Student: The target is a YheE family protein from Bacillales, possibly just one domain of it: MMTHFTYQPFLSKQTRRREYRISFFYKGQLYNGIYHYDGQIDWDERPDEADIKKLTTQVHEFMLFHVYDA

The starting binder is a 125-residue nanobody: QVQLVETGGGLVQTGGSLRLSCKASGRTSSIARMGWFRQAPGKERDFVAKIKVSDGSTTYADSVKGRFTISRDNASNMVYLLMNNLKPEDTAVYYCAAADDYFLTKYVYYVLDYWGQGTQVTVSS

The two are predicted to dock like this:
């Protein structure tokens, strides 16, 4: 479960879309990155390869519930 | 603090229906949205549906669109999930969730959420 989740919206000059700087803890480890409009994450430090798909999916569903409007 | 209690889980045949209920109590005036997640054995908790308190707008996971309906009773702080045309892959523990928005700064949001203990839904073939 992700905890201490923060997000900061910004307008990306590269994509011209609203994107988000995110920060959260998962299983005691801090993760930071940029959540893009297409659901991809540019991680500040790349997670272990075994975790990337799981973390990306979990962040996407978190964004659906907490951030995105219907 | 907000407390969430789910009810209505059970065993149902494929193609059947169930209605889950979630009651929110405590400091509920700050809740901005409520919804449902589910967790099947050995899987992560997955988003199912959300309803916004302010305008009643709804969001669904693609896997449940057209089959599930979320609704809310503002007066009682009850949220419901009507599940129709149930399939074995819908088998999971269903969790009610609530969240409010919380600013750290003018531009940075801290997420504060609350979770119920879950109710089991089992769909037999």
């Amino acid at each position: 479960m992700m905890t201490h989740f923060t997000y900061q919206p910004f307008l990306s000059k590269q994509t011209r879309r609203r994107e988000y700087r995110i920060s959260f803890f998962y299983k005691g480890q801090l993760y930071n990155g940029i959540y893009h409009y297409d659901g991809q994450i540019d991680w500040d430090e790349r997670p272990d390869e075994a975790d990337i798909k799981k973390l990306t999916t979990q962040v996407h569903e978190f964004m659906l519930f907490h951030v995105y409007d219907a | 603090q907000v407390q969430l209690v789910e009810t209505g889980g059970g065993l149902v045949q494929t193609g059947g229906s169930l209605r889950l209920s979630c009651k929110a109590s405590g400091r509920t005036s700050s809740i901005a949205r409520m919804g449902w997640f589910r967790q099947a054995p050995g899987k992560e908790r997955d988003f199912v549906a959300k309803i916004k308190v302010s305008d009643g707008s709804t969001t669904y996971a693609d896997s449940v669109k057209g089959r599930f309906t979320i609704s809310r009773d503002n007066a009682s702080n009850m949220v419901y999930l009507l599940m129709n045309n149930l399939k074995p892959e819908d088998t999971a523990v269903y969790y009610c969730a609530a969240a409010d928005d919380y600013f750290l700064t003018k531009y940075v949001y801290y997420v504060l959420d609350y979770w119920g203990q879950g109710t089991q839904v089992t769909v037999s073939s």

How does it sit on the target?

Tutor: Everything here, structures and binding effects alike, is a computational prediction with no experiment behind it. Numbering runs sequentially along each chain, without an antibody scheme.

The binder's CDR3 runs alongside a target strand, with Y109 and V111 making backbone hydrogen bonds to the target's Y7 and F5. Binder residues R33, F37, F47, K50, A97 and A99 gather around F65 on a target helix. Nearby, the binder's D113 hydrogen-bonds to the target's H66, and its K52 forms a salt bridge with the target's D69.

Student: What does the mutation R33→M do, in the binder's CDR1?

Tutor: Computed binding goes down sharply. R33 lies against the target's F65 and H66 and hydrogen-bonds to the H66 backbone. With methionine, no reliable complex is predicted. It keeps a long, flexible chain but cannot donate that bond, which may be the decisive loss.

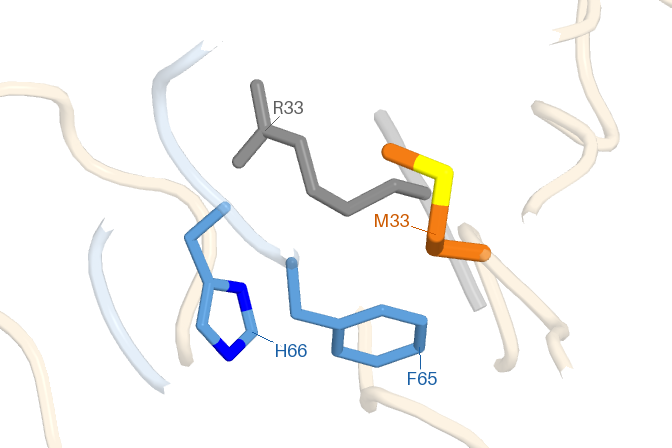
R33→M beside F65 and H66, with the old side chain gray, the new one orange and target residues blue. Throughout, dashed lines are the polar contacts of just the one model drawn; a bond that most other predictions lack is treated as absent in the text.

Student: And V108→I, in CDR3?

Tutor: Computed binding is essentially unchanged. Valine rests against the target's Q8, and isoleucine also reaches T6. There seems to be room for the extra carbon but little reward, so the starting design remains the baseline.

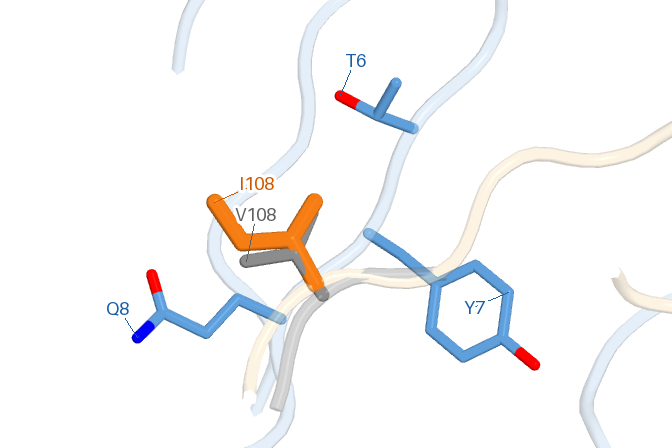
V108→I near the target's T6, Y7 and Q8.

Student: What about A99→S + Y110→L, both in CDR3?

Tutor: This variant is a better predicted binder and becomes the baseline. A99 touches the target's F65, whereas serine contacts H66 and hydrogen-bonds to it, while the binder's D113 loses its own bond to H66. Leucine covers the target's H4 and T6, as tyrosine does. The serine hydroxyl is a plausible contributor, but this pair alone cannot apportion the credit.

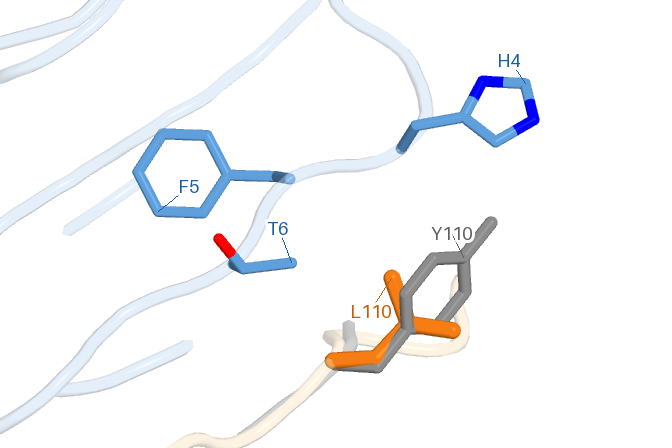
Y110→L with the target's H4, F5 and T6.

Student: How does V111→L fare?

Tutor: The calculation strongly disfavors it. V111 pairs its backbone with the target's F5 and nestles among F5, Y7, F62 and H66. The leucine variant has no dependable placement. Valine branches close to the backbone and suits strands, so the longer leucine probably fits both the pairing and this aromatic pocket less well.

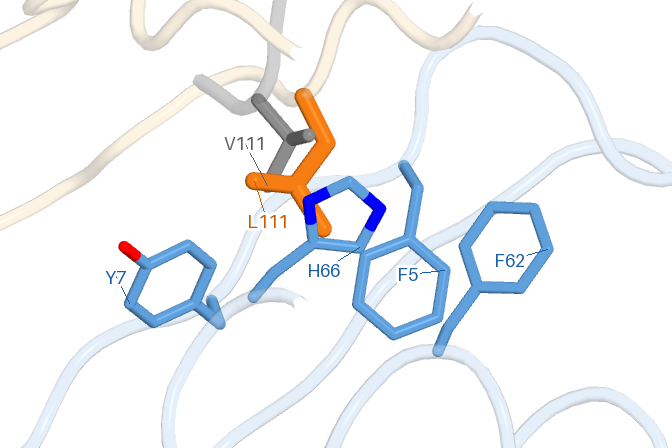
V111→L among the target's F5, Y7, F62 and H66.

Student: Suppose we take S99→R.

Tutor: That makes a far poorer predicted binder. Serine's short side chain hydrogen-bonds to the target's H66, and with arginine the complex becomes uncertain. Arginine can donate hydrogen bonds too, but it is likely too bulky so close to the helix.

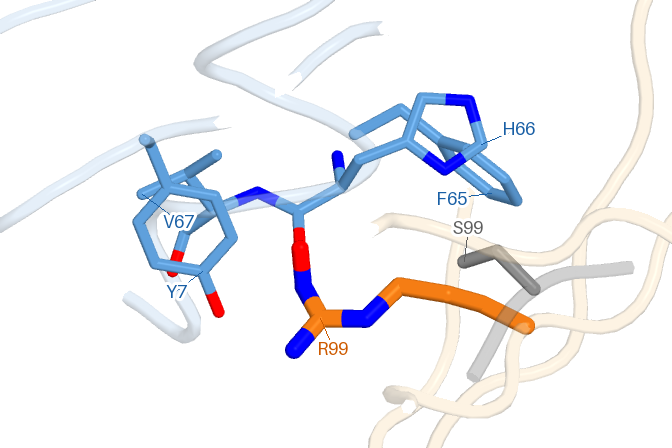
S99→R near the target's Y7, F65, H66 and V67.

Student: What happens with L110→E?

Tutor: Computed binding goes down. Leucine lies across the target's H4 and T6; glutamate keeps the T6 contact and hydrogen-bonds to H4. Farther away, the binder's E44 loses its bond to the target's Y26 and its contact with Q58. The new bond may not repay the cost of trading a nonpolar surface for a charge that prefers water.

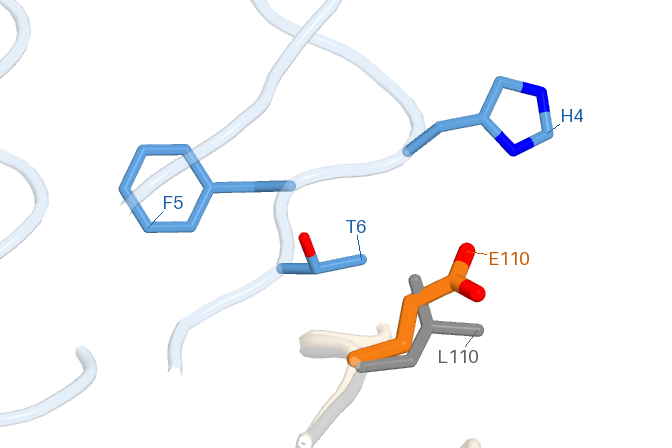
L110→E beside the target's H4, F5 and T6.

Student: And K50→R, in CDR2?

Tutor: It is favored by the calculation and joins the baseline. Lysine touches the target's F65 and hydrogen-bonds to the backbone at L64 and Y68. Arginine keeps these and adds the D69 backbone, although the binder's D113 draws away from H66. Arginine's broad guanidinium group can donate in several directions, which plausibly suits the carbonyl oxygens exposed where the helix ends.

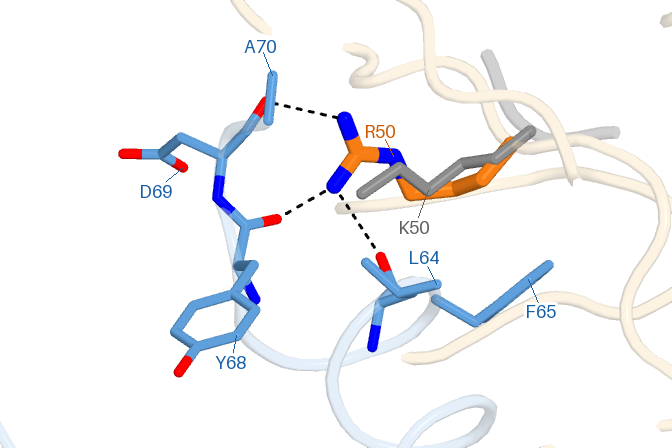
K50→R with the target's L64, F65, Y68, D69 and A70.

Student: What comes of G35→S + L110→Y?

Tutor: Computed binding drops steeply, and no convincing arrangement emerges. In the baseline, G35 of CDR1 just grazes the target's F65, and L110 covers H4 and T6. The starting design accommodates tyrosine at 110, so I suspect serine crowds F65, but the two mutations are not separated here.

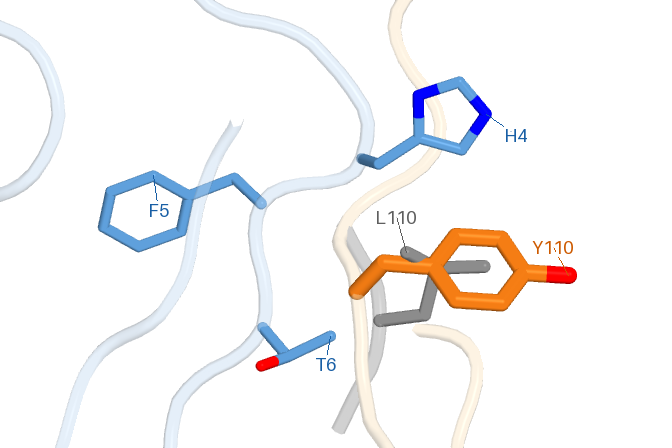
L110→Y near the target's H4, F5 and T6, with the variant laid onto the earlier design's pose.

Student: How about V108→T?

Tutor: The result is a poorer predicted binder. Valine sits against the target's Q8, whereas threonine only brushes T6, Y7 and Q8. The two have similar shapes, but threonine replaces a methyl with a hydroxyl. Since isoleucine is tolerated, nonpolar character seems to matter more here than exact size.

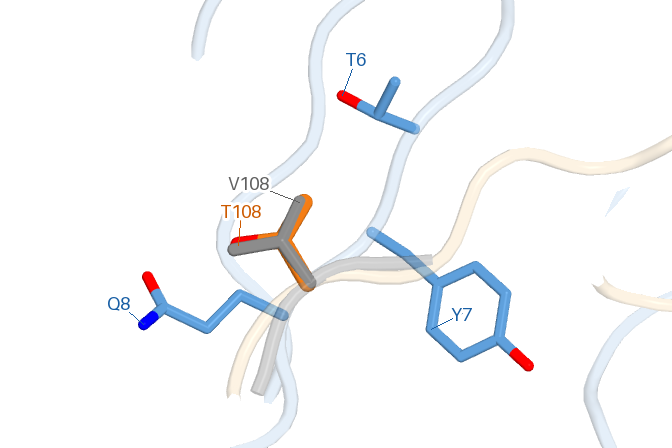
V108→T alongside the target's T6, Y7 and Q8.

Student: And R33→Y + S99→A together?

Tutor: The pair is heavily disfavored by the calculation, which cannot place the binder with any certainty. Both original side chains hydrogen-bond to the target's H66, R33 to its backbone. Tyrosine is a rigid, uncharged substitute for arginine, and alanine has no hydroxyl, so either could be responsible.

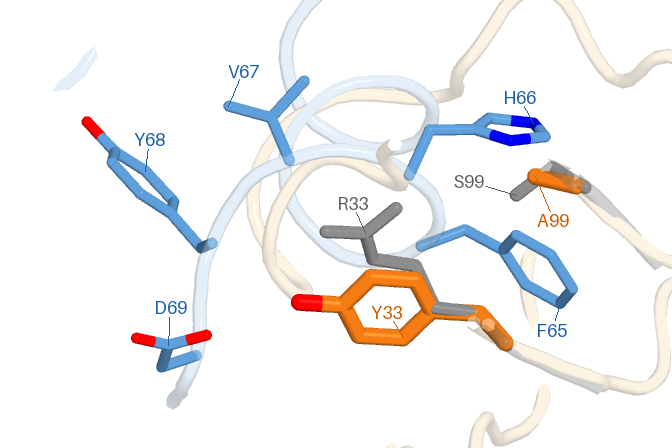
R33→Y + S99→A near the target's F65, H66, V67, Y68 and D69, with the variant laid onto the earlier design's pose.

Student: What does S99→A do alone?

Tutor: Computed binding again falls a long way, with no trustworthy complex. Removing the hydroxyl that bonds to the target's H66 is therefore enough, and the previous variant cannot convict tyrosine. The starting design manages with alanine, but there the binder's D113 bonds to H66. Perhaps serine matters because it has taken over that job.

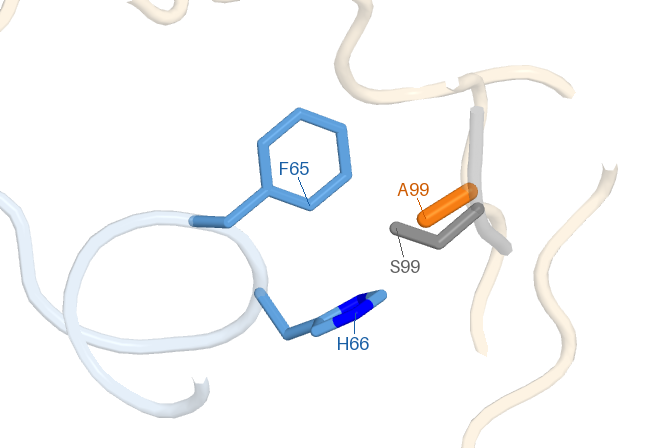
S99→A beside the target's F65 and H66.

Student: What about G35→F?

Tutor: It is a much poorer predicted binder, lacking a settled position on the target. Glycine hardly meets the target's F65, but that need not mean there is space to fill. A phenyl ring probably takes room that F65 needs, which would fit the suspicion about serine here.

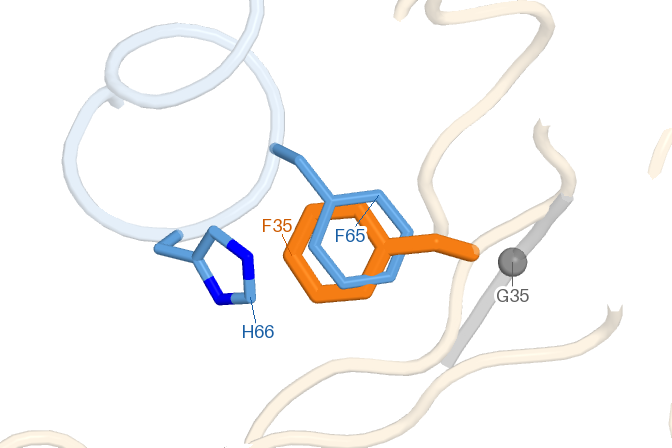
G35→F near the target's F65 and H66, with the variant laid onto the earlier design's pose.

Student: And R50→Q + L110→H?

Tutor: The calculation disfavors this by a wide margin and gives no credible complex. Glutamine is shorter and neutral, so it may miss the target backbone at L64, Y68 and D69 that arginine reaches. Histidine puts a polar ring where leucine covers the target's H4 and T6. Neither can be blamed individually.

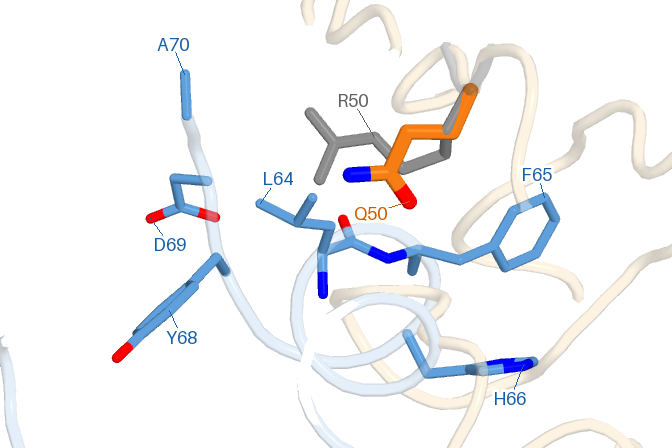
R50→Q near the target's L64, F65, H66, Y68, D69 and A70, with the variant laid onto the earlier design's pose.

Student: What does D113→M do, in CDR3?

Tutor: Computed binding goes up substantially, making this the baseline. Aspartate by now only skims the target's F62 and H66, while methionine settles against F62 and F65. A flexible, nonpolar chain likely suits those rings better than a charge that has lost its hydrogen bond.

Other binder residues adjust too: R33 gains a salt bridge to the target's D69, S99 contacts F65, and D101 hydrogen-bonds to H66. The gain may be spread across these changes.

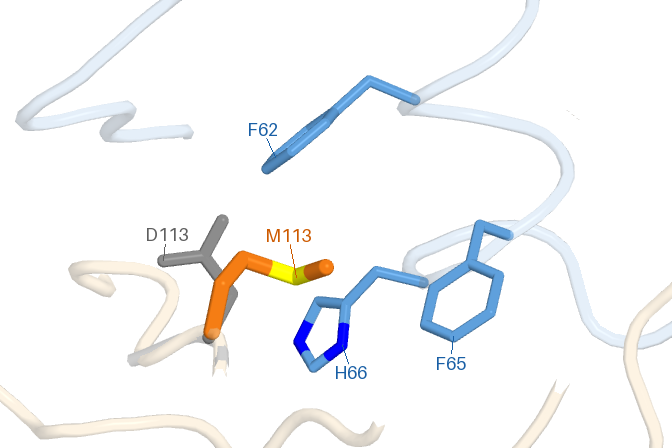
D113→M with the target's F62, F65 and H66.

Student: How does R50→K fare on this baseline?

Tutor: It gives a far poorer predicted binder. Here arginine simply rests against the target's F65, without its earlier backbone bonds. Lysine keeps that contact and hydrogen-bonds to the backbone at L64, F65 and Y68, so the contacts do not explain the drop. Arginine wins in both comparisons, and those bonds cannot be the whole reason.

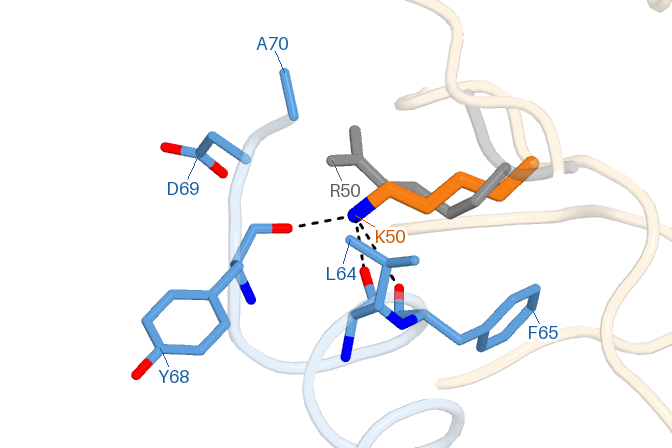
R50→K with the target's L64, F65, Y68, D69 and A70.

Student: And V108→I in this setting?

Tutor: Computed binding stays about level. Both side chains touch the target's Q8, though the binder's Y107 loses its own Q8 contact in the variant. Isoleucine again offers no clear advantage, and valine stays.

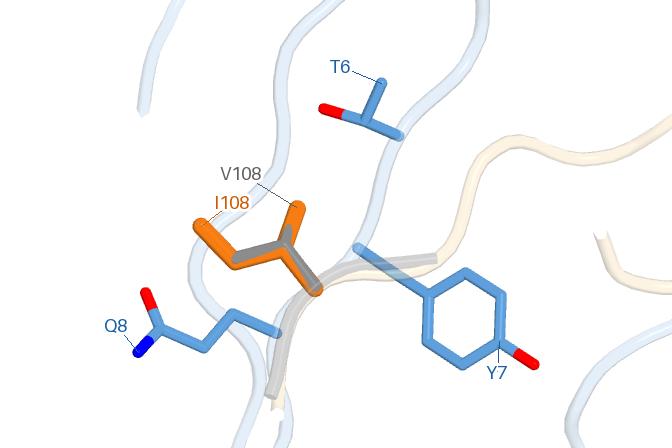
V108→I beside the target's T6, Y7 and Q8.

Student: Which design comes out best overall?

Tutor: The one carrying K50→R + A99→S + Y110→L + D113→M. It is a far better predicted binder than the start, and its interface is modelled with confidence: QVQLVETGGGLVQTGGSLRLSCKASGRTSSIARMGWFRQAPGKERDFVARIKVSDGSTTYADSVKGRFTISRDNASNMVYLLMNNLKPEDTAVYYCAASDDYFLTKYVYLVLMYWGQGTQVTVSS

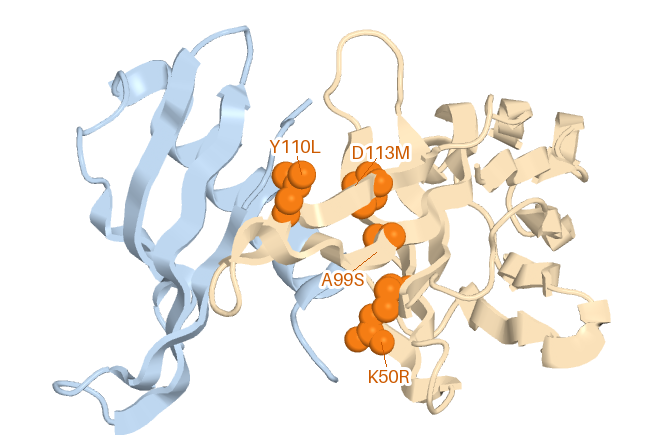
The whole final complex, with the target pale blue, the binder pale orange and side chains that differ from the start as orange spheres.

Student: So what does this target want from a binder?

Tutor: The predictions favor a close fit around the target's F62, F65 and H66, together with backbone pairing to its F5 and Y7 through the binder's V111 and Y109. At the helix, they favor methionine at binder position 113 against the aromatic rings, a small hydroxyl at 99 for H66, and glycine at 35, apparently to leave room for F65. Arginine is preferred at both 33 and 50, near the helix end.

Along the strand, they favor valine at 111, valine or isoleucine at 108, and leucine over glutamate at 110. They argue against extra bulk at 35, 99 or 111, a polar threonine at 108, and losing the serine hydroxyl. Even conservative swaps can be costly, and an added hydrogen bond does not by itself make a better predicted binder.